# Reshaping a nanobody against Sphingopyxis DnaA

A lone tyrosine on a loop stands out in this binding site, whose other residues all lie in helices. The target is the chromosomal replication initiator DnaA from Sphingopyxis, possibly just one domain of it, and the binder is a 125-residue nanobody. Every structure and binding outcome here is a prediction from computer models, with nothing measured.

Target sequence: MTASPLDPRQLARDADAPLAVVRFLFAAAEDDPTLVRLIRGGALDQETVKLRRAIILVSKLHAYASLPQIGRALNRDHSSIQRSLNEAIQMLVEDASFRALCRQIVQTCARFRSAA

Starting nanobody: QVQLVESGGGVVQTGDSLMLSCTVSGHISNIPESGWFRQTPRKQREFVAAIHIPTDFPIYGNSVKGRFTVSRDNAKNMVYLRMNSLKPEDTAVYFCAVDDASSGRYSLFLDFDYWGQGTQVTVSS

A model of the two together, with the target as the first chain:
Amino acid sequence: MTASPLDPRQLARDADAPLAVVRFLFAAAEDDPTLVRLIRGGALDQETVKLRRAIILVSKLHAYASLPQIGRALNRDHSSIQRSLNEAIQMLVEDASFRALCRQIVQTCARFRSAA
Amino acid sequence: QVQLVESGGGVVQTGDSLMLSCTVSGHISNIPESGWFRQTPRKQREFVAAIHIPTDFPIYGNSVKGRFTVSRDNAKNMVYLRMNSLKPEDTAVYFCAVDDASSGRYSLFLDFDYWGQGTQVTVSS
Repeated sequence: MTASPLDPRQLARDADAPLAVVRFLFAAAEDDPTLVRLIRGGALDQETVKLRRAIILVSKLHAYASLPQIGRALNRDHSSIQRSLNEAIQMLVEDASFRALCRQIVQTCARFRSAA
Repeated sequence: QVQLVESGGGVVQTGDSLMLSCTVSGHISNIPESGWFRQTPRKQREFVAAIHIPTDFPIYGNSVKGRFTVSRDNAKNMVYLRMNSLKPEDTAVYFCAVDDASSGRYSLFLDFDYWGQGTQVTVSS
């Protein structure tokens, strides 16, 4: 019997974080529970740092989430989130691949929108 | 259909302030971002500033951070760029730009569909 897949709704409840932010996290991780844990953990490799920055930026712009709310989703305090947001803004301006990553996360989550 | 008209350019002195305006008109259903770019004859177009309109959240290029402020007046369908502490290096043609997210609530992050014709800013020593 395989373990149940990691559930965005359960994580959002457990972390007291907005579901929208957690959905961006899962989109960035391509629904891989191992990568979700890596992103929420202390990994410092450049790829994981890039994913965190993208999640933070899209959560600020498209989920209207506060820094503390984003921090709870990513298991980080709000001052760490502010520093990463500043770095993400510079990356957005300077790095086309980072812009593309941010677009991909947003577009992936738009697929979960129900008809209004 | 969509027209962008920049205004407020001119010749100023080093250290002066100037405010550029961009009027957006025509049939456009949803503008998630507005931005400002600048160009000199010998260089590629440089990103200056943008604003994510639903959140009123500004983004600045490194060369203007702390000196320029981008803002929007939603009621007037206008975007502004306030430029303080101007330097000769700020001399350029300034273009405003908007994107059109006609089908969704998500922006495409600095991917602009419509551009103005530009307004000249010249900063003397």

Numbering runs sequentially along each chain, without an antibody scheme. Initially, the nanobody's CDR2 loop lies against target L61, Y64 and I89, while its framework touches target V93 and E94. In CDR3, binder F109 nestles among target V58, L61, H62, L92, C102, R103 and V106. Each variant is built on, and compared with, the working design: the best one so far.

## T55→N/L108→G

Q: What follows from T55→N in CDR2 and L108→G in CDR3?

A: The pair is predicted to be harmless, with no clear gain, so the working design stays. Binder T55 packs against target L61 and Y64, whereas asparagine only grazes target K60. Glycine gives up the leucine's packing and backbone hydrogen bond with target R103. The contacts do not explain why these losses are tolerated.

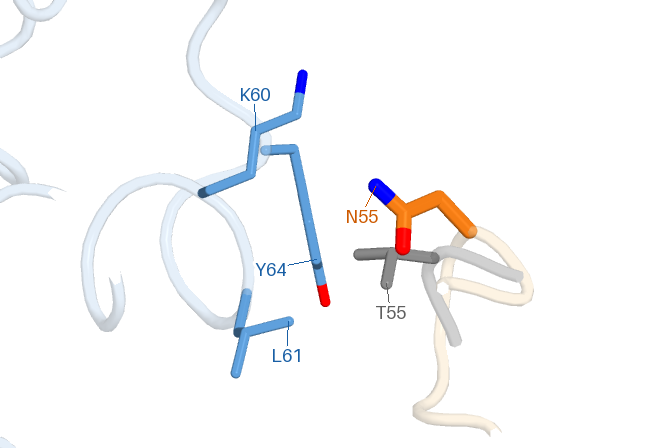
T55→N beside target K60, L61 and Y64, with the old side chain gray, the new one orange and target residues blue. Here and below, any dashes link polar atoms that lie close in one sampled model; a bond that most other predictions lack is treated as absent in the text.

## R105→T/L110→I

Q: How does CDR3 respond to R105→T/L110→I?

A: The calculation disfavors this variant and cannot place it reliably. Threonine removes a positive charge that sits near target R113, which should ease repulsion. Binder L110 packs against target R99, however, and isoleucine, branching closer to the backbone, may fit less well. Neither substitution is kept.

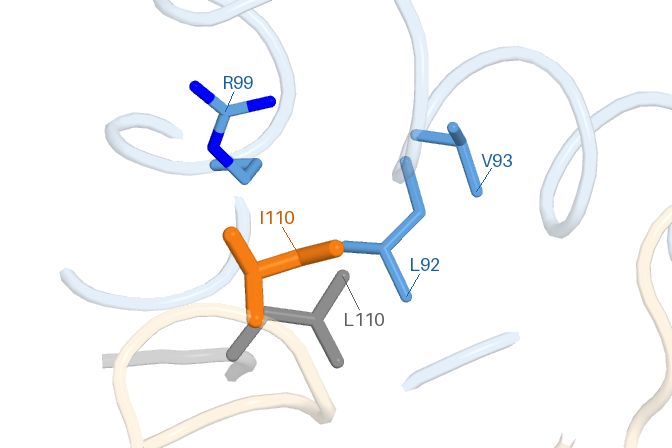
L110→I with target L92, V93 and R99.

## P54→I/L108→Q

Q: What happens with P54→I in CDR2 alongside L108→Q?

A: By the model, the nanobody is less likely to bind, and the pair is dropped. The pose shifts, with position 54 trading target Y64 for L61, and glutamine losing the leucine's hold on target R103. Binder H52 gains a hydrogen bond to the backbone of target L61, but binder T55 and F57 leave that leucine, and binder N62 loses its bond to target E94.

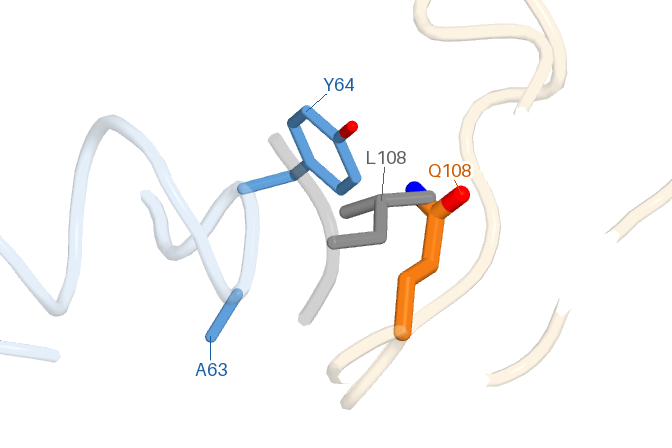
L108→Q near target A63 and Y64, with the old binder laid onto the new pose.

## P54→W/Y106→W

Q: What does a tryptophan in each loop, P54→W/Y106→W, do?

A: It is predicted to be very harmful, leaving no trustworthy pose, and is set aside. In the working design, binder P54 rests on target Y64 and binder Y106 on target H62, V106 and A110. Either spot may lack room for so large a ring.

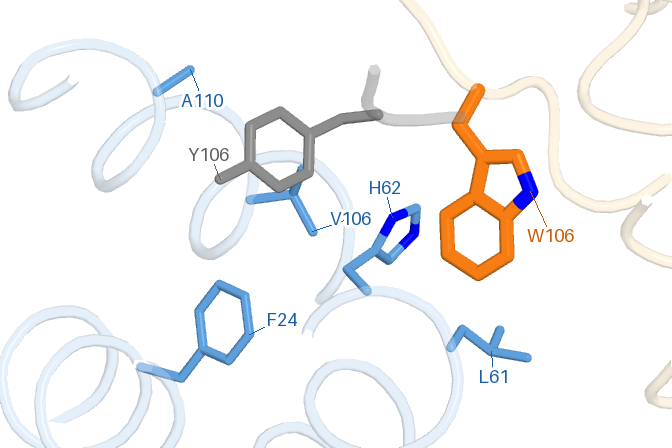
Y106→W with target F24, L61, H62, V106 and A110, the variant laid onto the earlier design's pose.

## F57→I/Y106→N

Q: How does replacing two aromatic residues, F57→I in CDR2 and Y106→N in CDR3, fare?

A: The calculation favors it, and it becomes the working design. Position 57 moves from target L61 and I89 to K60, while N106 only brushes target R103, V106 and Q107. Elsewhere, binder H52 hydrogen-bonds to the backbone of target L61, framework K65 bonds to target Q90, and binder L108 packs against target H62. Smaller side chains may let the nanobody settle better, though neither substitution can be credited alone.

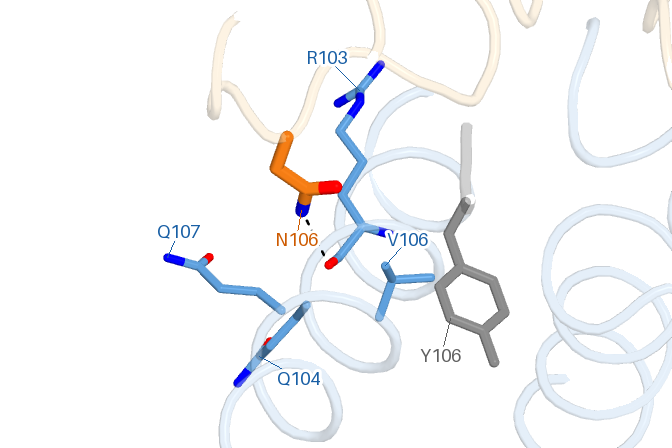
Y106→N near target R103, Q104, V106 and Q107, with the old binder laid onto the new pose.

## N106→L/L108→D

Q: What comes of N106→L/L108→D, both in CDR3?

A: This pair is predicted to be harmful and is not adopted. L106 packs against target H62, taking over from binder L108, while D108 makes a backbone hydrogen bond to target R103. No salt bridge with that arginine appears, so the aspartate may shed water without a compensating charge pairing.

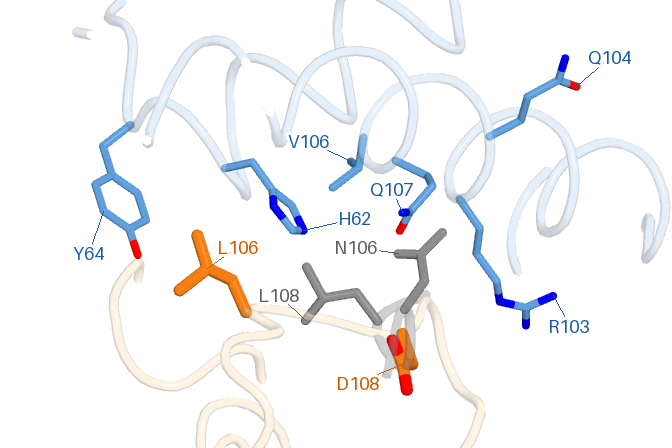
N106→L/L108→D with target H62, Y64, R103, Q104, V106 and Q107.

## T55→E/L110→I

Q: Where does T55→E/L110→I leave the design?

A: It is much less likely to bind, by the model, and its placement is uncertain. The working design stays, with binder T55 against target Y64 and binder L110 against target L92 and R99. Glutamate brings charge to a packing position. Both variants with I110 lack a reliable pose, which casts suspicion on isoleucine without isolating it.

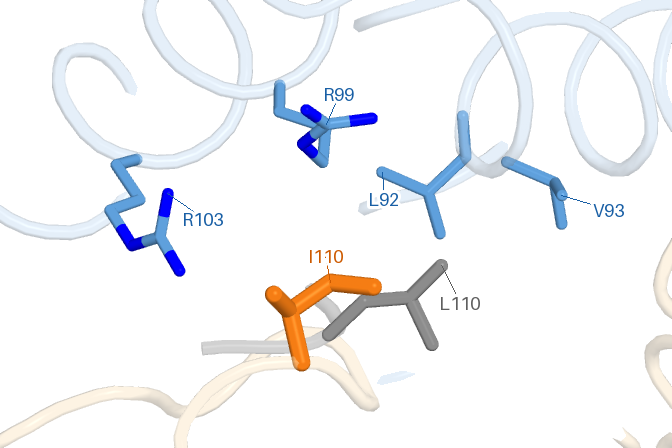
L110→I among target L92, V93, R99 and R103.

## L108→G/D111→N

Q: What is the effect of L108→G/D111→N in CDR3?

A: The pair is predicted to be helpful and joins the working design. Position 108 exchanges packing on target H62 for a backbone hydrogen bond to target R103. N111 packs against that arginine, which the aspartate only skims. Binder I57 gains contact with target L61, while binder H52 loses its hydrogen bond there. Flexible glycine and neutral asparagine may let the loop lie closer, but G108 brings no net gain in its earlier pairing, so context seems to matter.

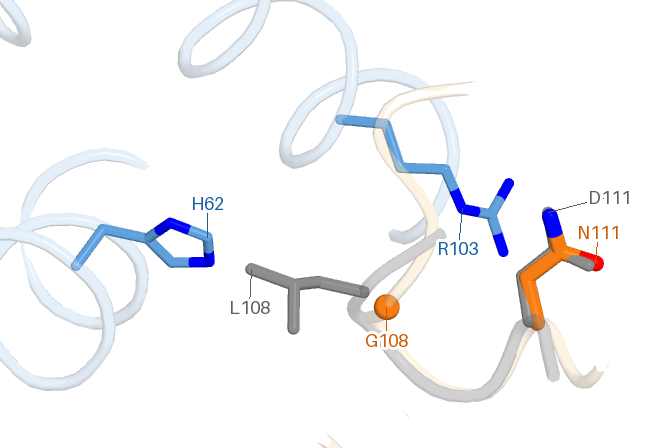
L108→G/D111→N beside target H62 and R103.

## P54→I/L110→E

Q: How is P54→I/L110→E received?

A: The calculation strongly disfavors it, so it is discarded. The nanobody takes a different pose, in which I54 leaves target Y64 and hardly reaches target L61. E110 abandons target L92 and R99 for a salt bridge with target R23 and a backbone-to-backbone hydrogen bond with target S114. An attractive charge pair evidently need not make up for losing the original fit.

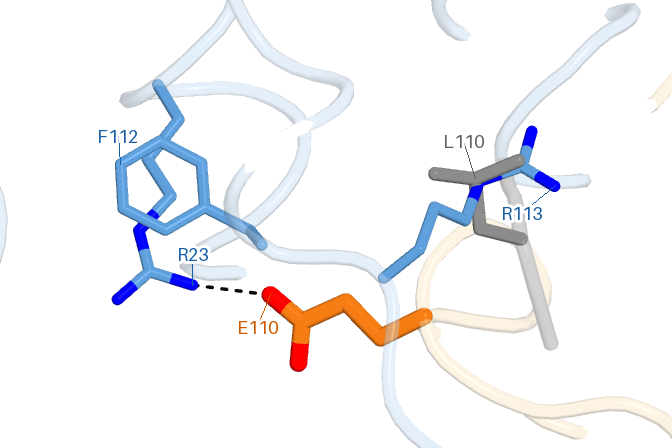
L110→E near target R23, F112 and R113, with the old binder laid onto the new pose.

## H52→R/P54→D

Q: What do two charges in CDR2, H52→R/P54→D, bring?

A: They are predicted to be very harmful and are not kept. R52 packs against and hydrogen-bonds to target H62, replacing the histidine's packing on target L61. D54 swaps proline's packing on target Y64 for a backbone hydrogen bond. This largely nonpolar patch probably rewards close packing more than added polar bonds.

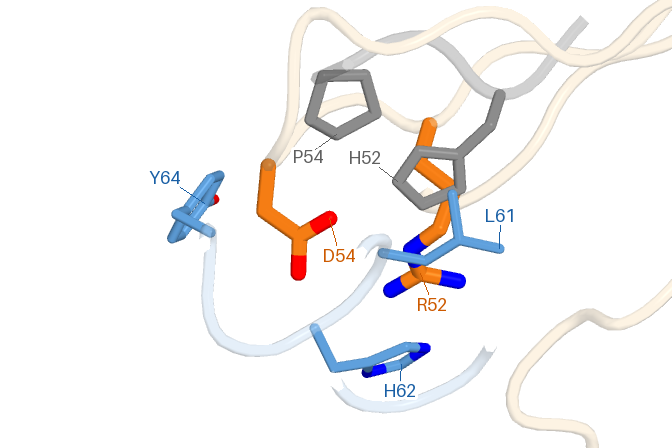
H52→R/P54→D with target L61, H62 and Y64.

## P54→Y/N111→Y

Q: What about a tyrosine in each loop, P54→Y/N111→Y?

A: The model makes this variant far less likely to bind, and the working design stands. Y54 still packs against target Y64, but Y111 keeps only a glancing contact with target R103. Binder G108 and F109 both lose their backbone hydrogen bonds to that arginine, suggesting that added bulk pushes CDR3 away.

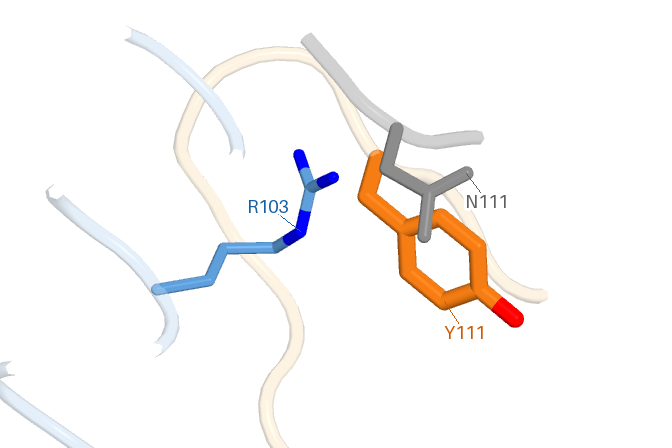
N111→Y beside target R103.

## G108→K/F109→Y

Q: How do the neighboring substitutions G108→K/F109→Y turn out?

A: They are heavily disfavored by the calculation and left behind. Y109 hydrogen-bonds to target H62 but loses the phenylalanine's packing on target L57, V58, L61, H62 and V106. Both positions lose their backbone bonds to target R103, and binder L110 and N111 lose their packing too. The hydroxyl may suit the greasy pocket poorly, and lysine may be repelled by the arginine.

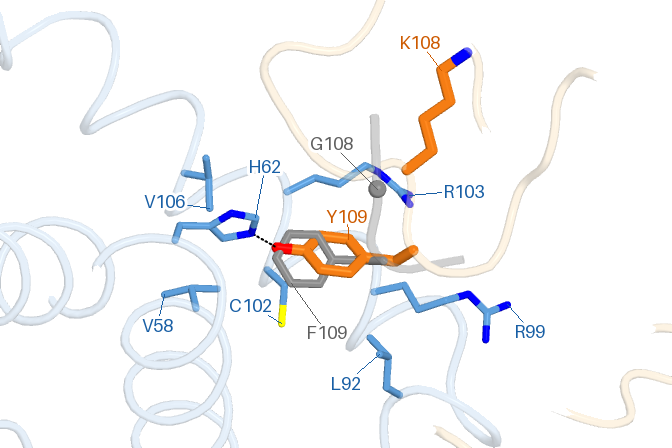
G108→K/F109→Y with target V58, H62, L92, R99, C102, R103 and V106.

## T55→Y/F109→Y

Q: What results when the partner changes, in T55→Y/F109→Y?

A: A very harmful effect is predicted, so the working design is unchanged. Y109 again bonds to target H62 while losing target L57, V106 and the backbone bond to R103. Y55 keeps target Y64 but trades L61 for H62. Binder L110 gains target V93, yet binder P54, N62 and G108 lose their contacts with target Y64, E94 and R103, respectively. Two large setbacks sharing Y109 suggest that this pocket prefers an unadorned ring.

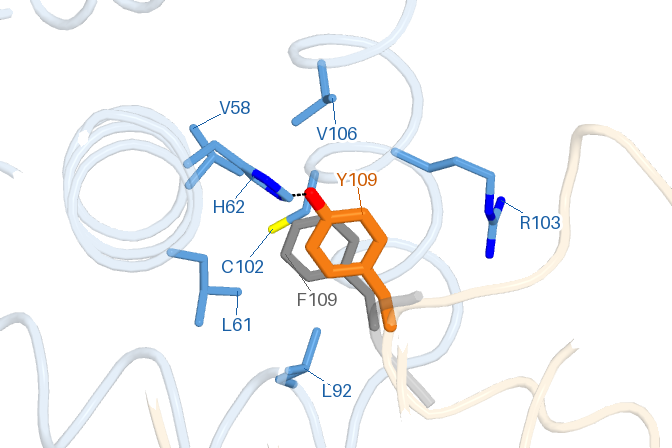
F109→Y among target V58, L61, H62, L92, C102, R103 and V106.

## S34→A/D113→N

Q: What do S34→A in CDR1 and D113→N in CDR3 change?

A: The nanobody becomes more likely to bind, by the model, and both are carried forward. Neither position touches the target consistently, before or after, so contacts do not explain the gain. An effect on loop shape or overall charge is possible.

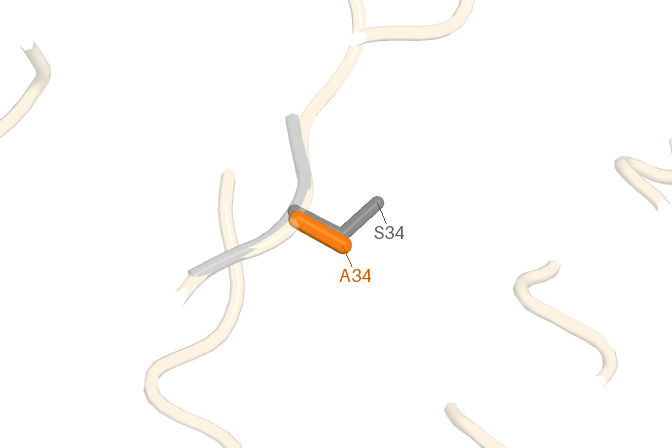
S34→A, with no target residue close enough to be drawn.

## P54→W/T55→K

Q: How does CDR2 take P54→W/T55→K?

A: The calculation strongly disfavors the pair, and it is dropped. W54 finds no lasting contact, while K55 keeps only target L61, so both positions let go of target Y64. The compact proline and threonine probably fit against that ring better than these larger side chains.

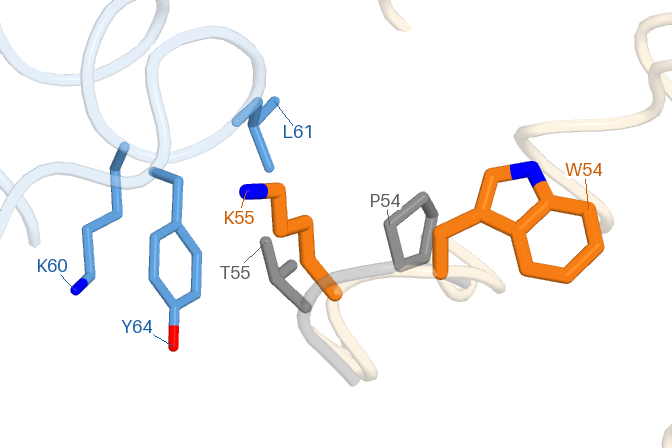
P54→W/T55→K near target K60, L61 and Y64.

## P54→F/N106→R

Q: What is the outcome of P54→F/N106→R?

A: It is predicted to be harmful and is not retained. F54 preserves packing on target Y64, so proline's value may lie partly in shaping the backbone. R106 loses the asparagine's light touch on target Q107 and still grazes target R103, where like charges could repel.

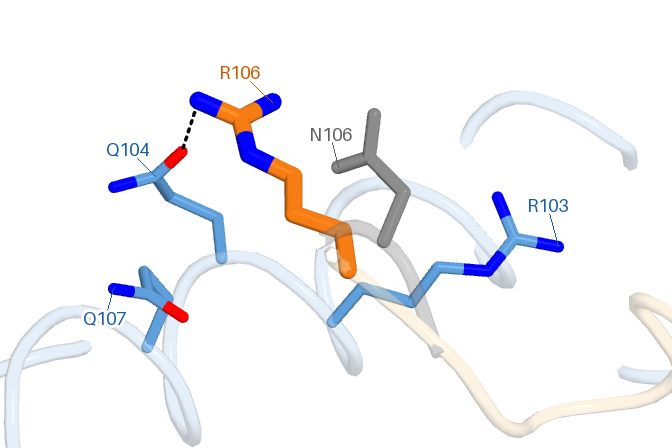
N106→R beside target R103, Q104 and Q107.

## H52→I/N106→D

Q: How does H52→I/N106→D compare?

A: Binding is much less likely, by the model, and the working design stays. Isoleucine packs against target L61 as histidine does. D106 skims target R103 without a salt bridge and no longer reaches target Q107, while binder F109 loses target L57. These modest contact changes do not account for so large a drop.

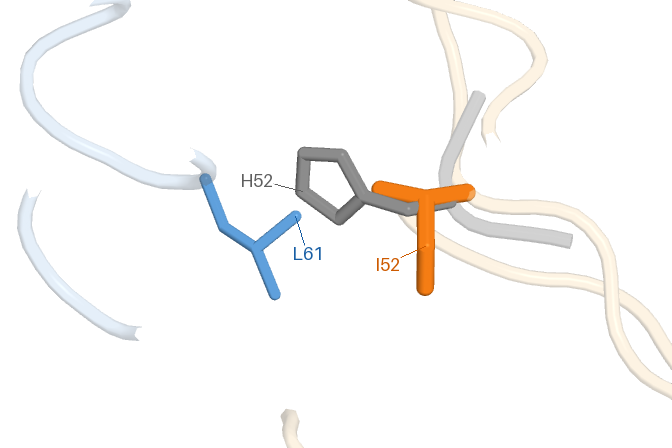
H52→I against target L61.

## The resulting design

The best design carries S34→A/F57→I/Y106→N/L108→G/D111→N/D113→N. The calculation favors it strongly over the start and models its interface with confidence.

Final nanobody: QVQLVESGGGVVQTGDSLMLSCTVSGHISNIPEAGWFRQTPRKQREFVAAIHIPTDIPIYGNSVKGRFTVSRDNAKNMVYLRMNSLKPEDTAVYFCAVDDASSGRNSGFLNFNYWGQGTQVTVSS

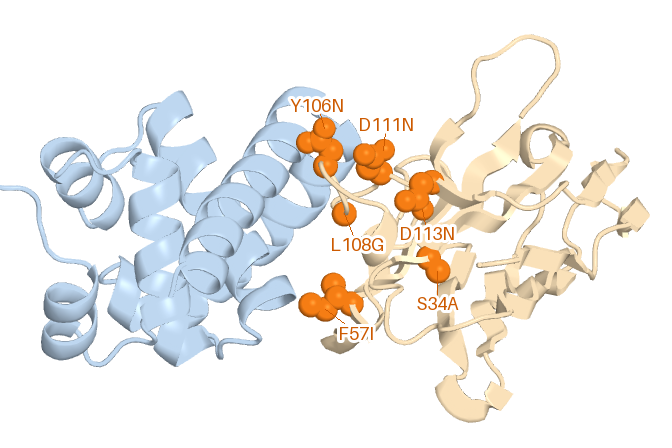
The whole final complex, with the target pale blue, the binder pale orange and side chains that differ from the start as orange spheres.

## What this target wants

The predictions favor phenylalanine at binder position 109, in the pocket formed by target L57, V58, L61, H62, L92, C102, R103 and V106. Beside it, they favor binder L110 against target L92 and R99. Target R103 is held by backbone hydrogen bonds from binder G108 and F109 and by packing from the small, neutral N111. Asparagine also fares best at binder 106, despite little contact.

In CDR2, the models favor H52, the rigid P54, the compact T55 and the hydrophobic I57 across target K60, L61 and Y64, with binder I59 on target I89. In the framework, F47 covers target V93, N62 hydrogen-bonds to target Q90 and E94, and K65 also bonds to Q90. Binder A34 and N113 are favored together without direct contact.

The calculations argue against replacing binder H52, P54 or L110, adding a hydroxyl at 109, or putting bulk or charge at 55, 106 or 108, or tyrosine at 111. Because every substitution comes paired, these cautions are inferences, firmest where a setback recurs with different partners.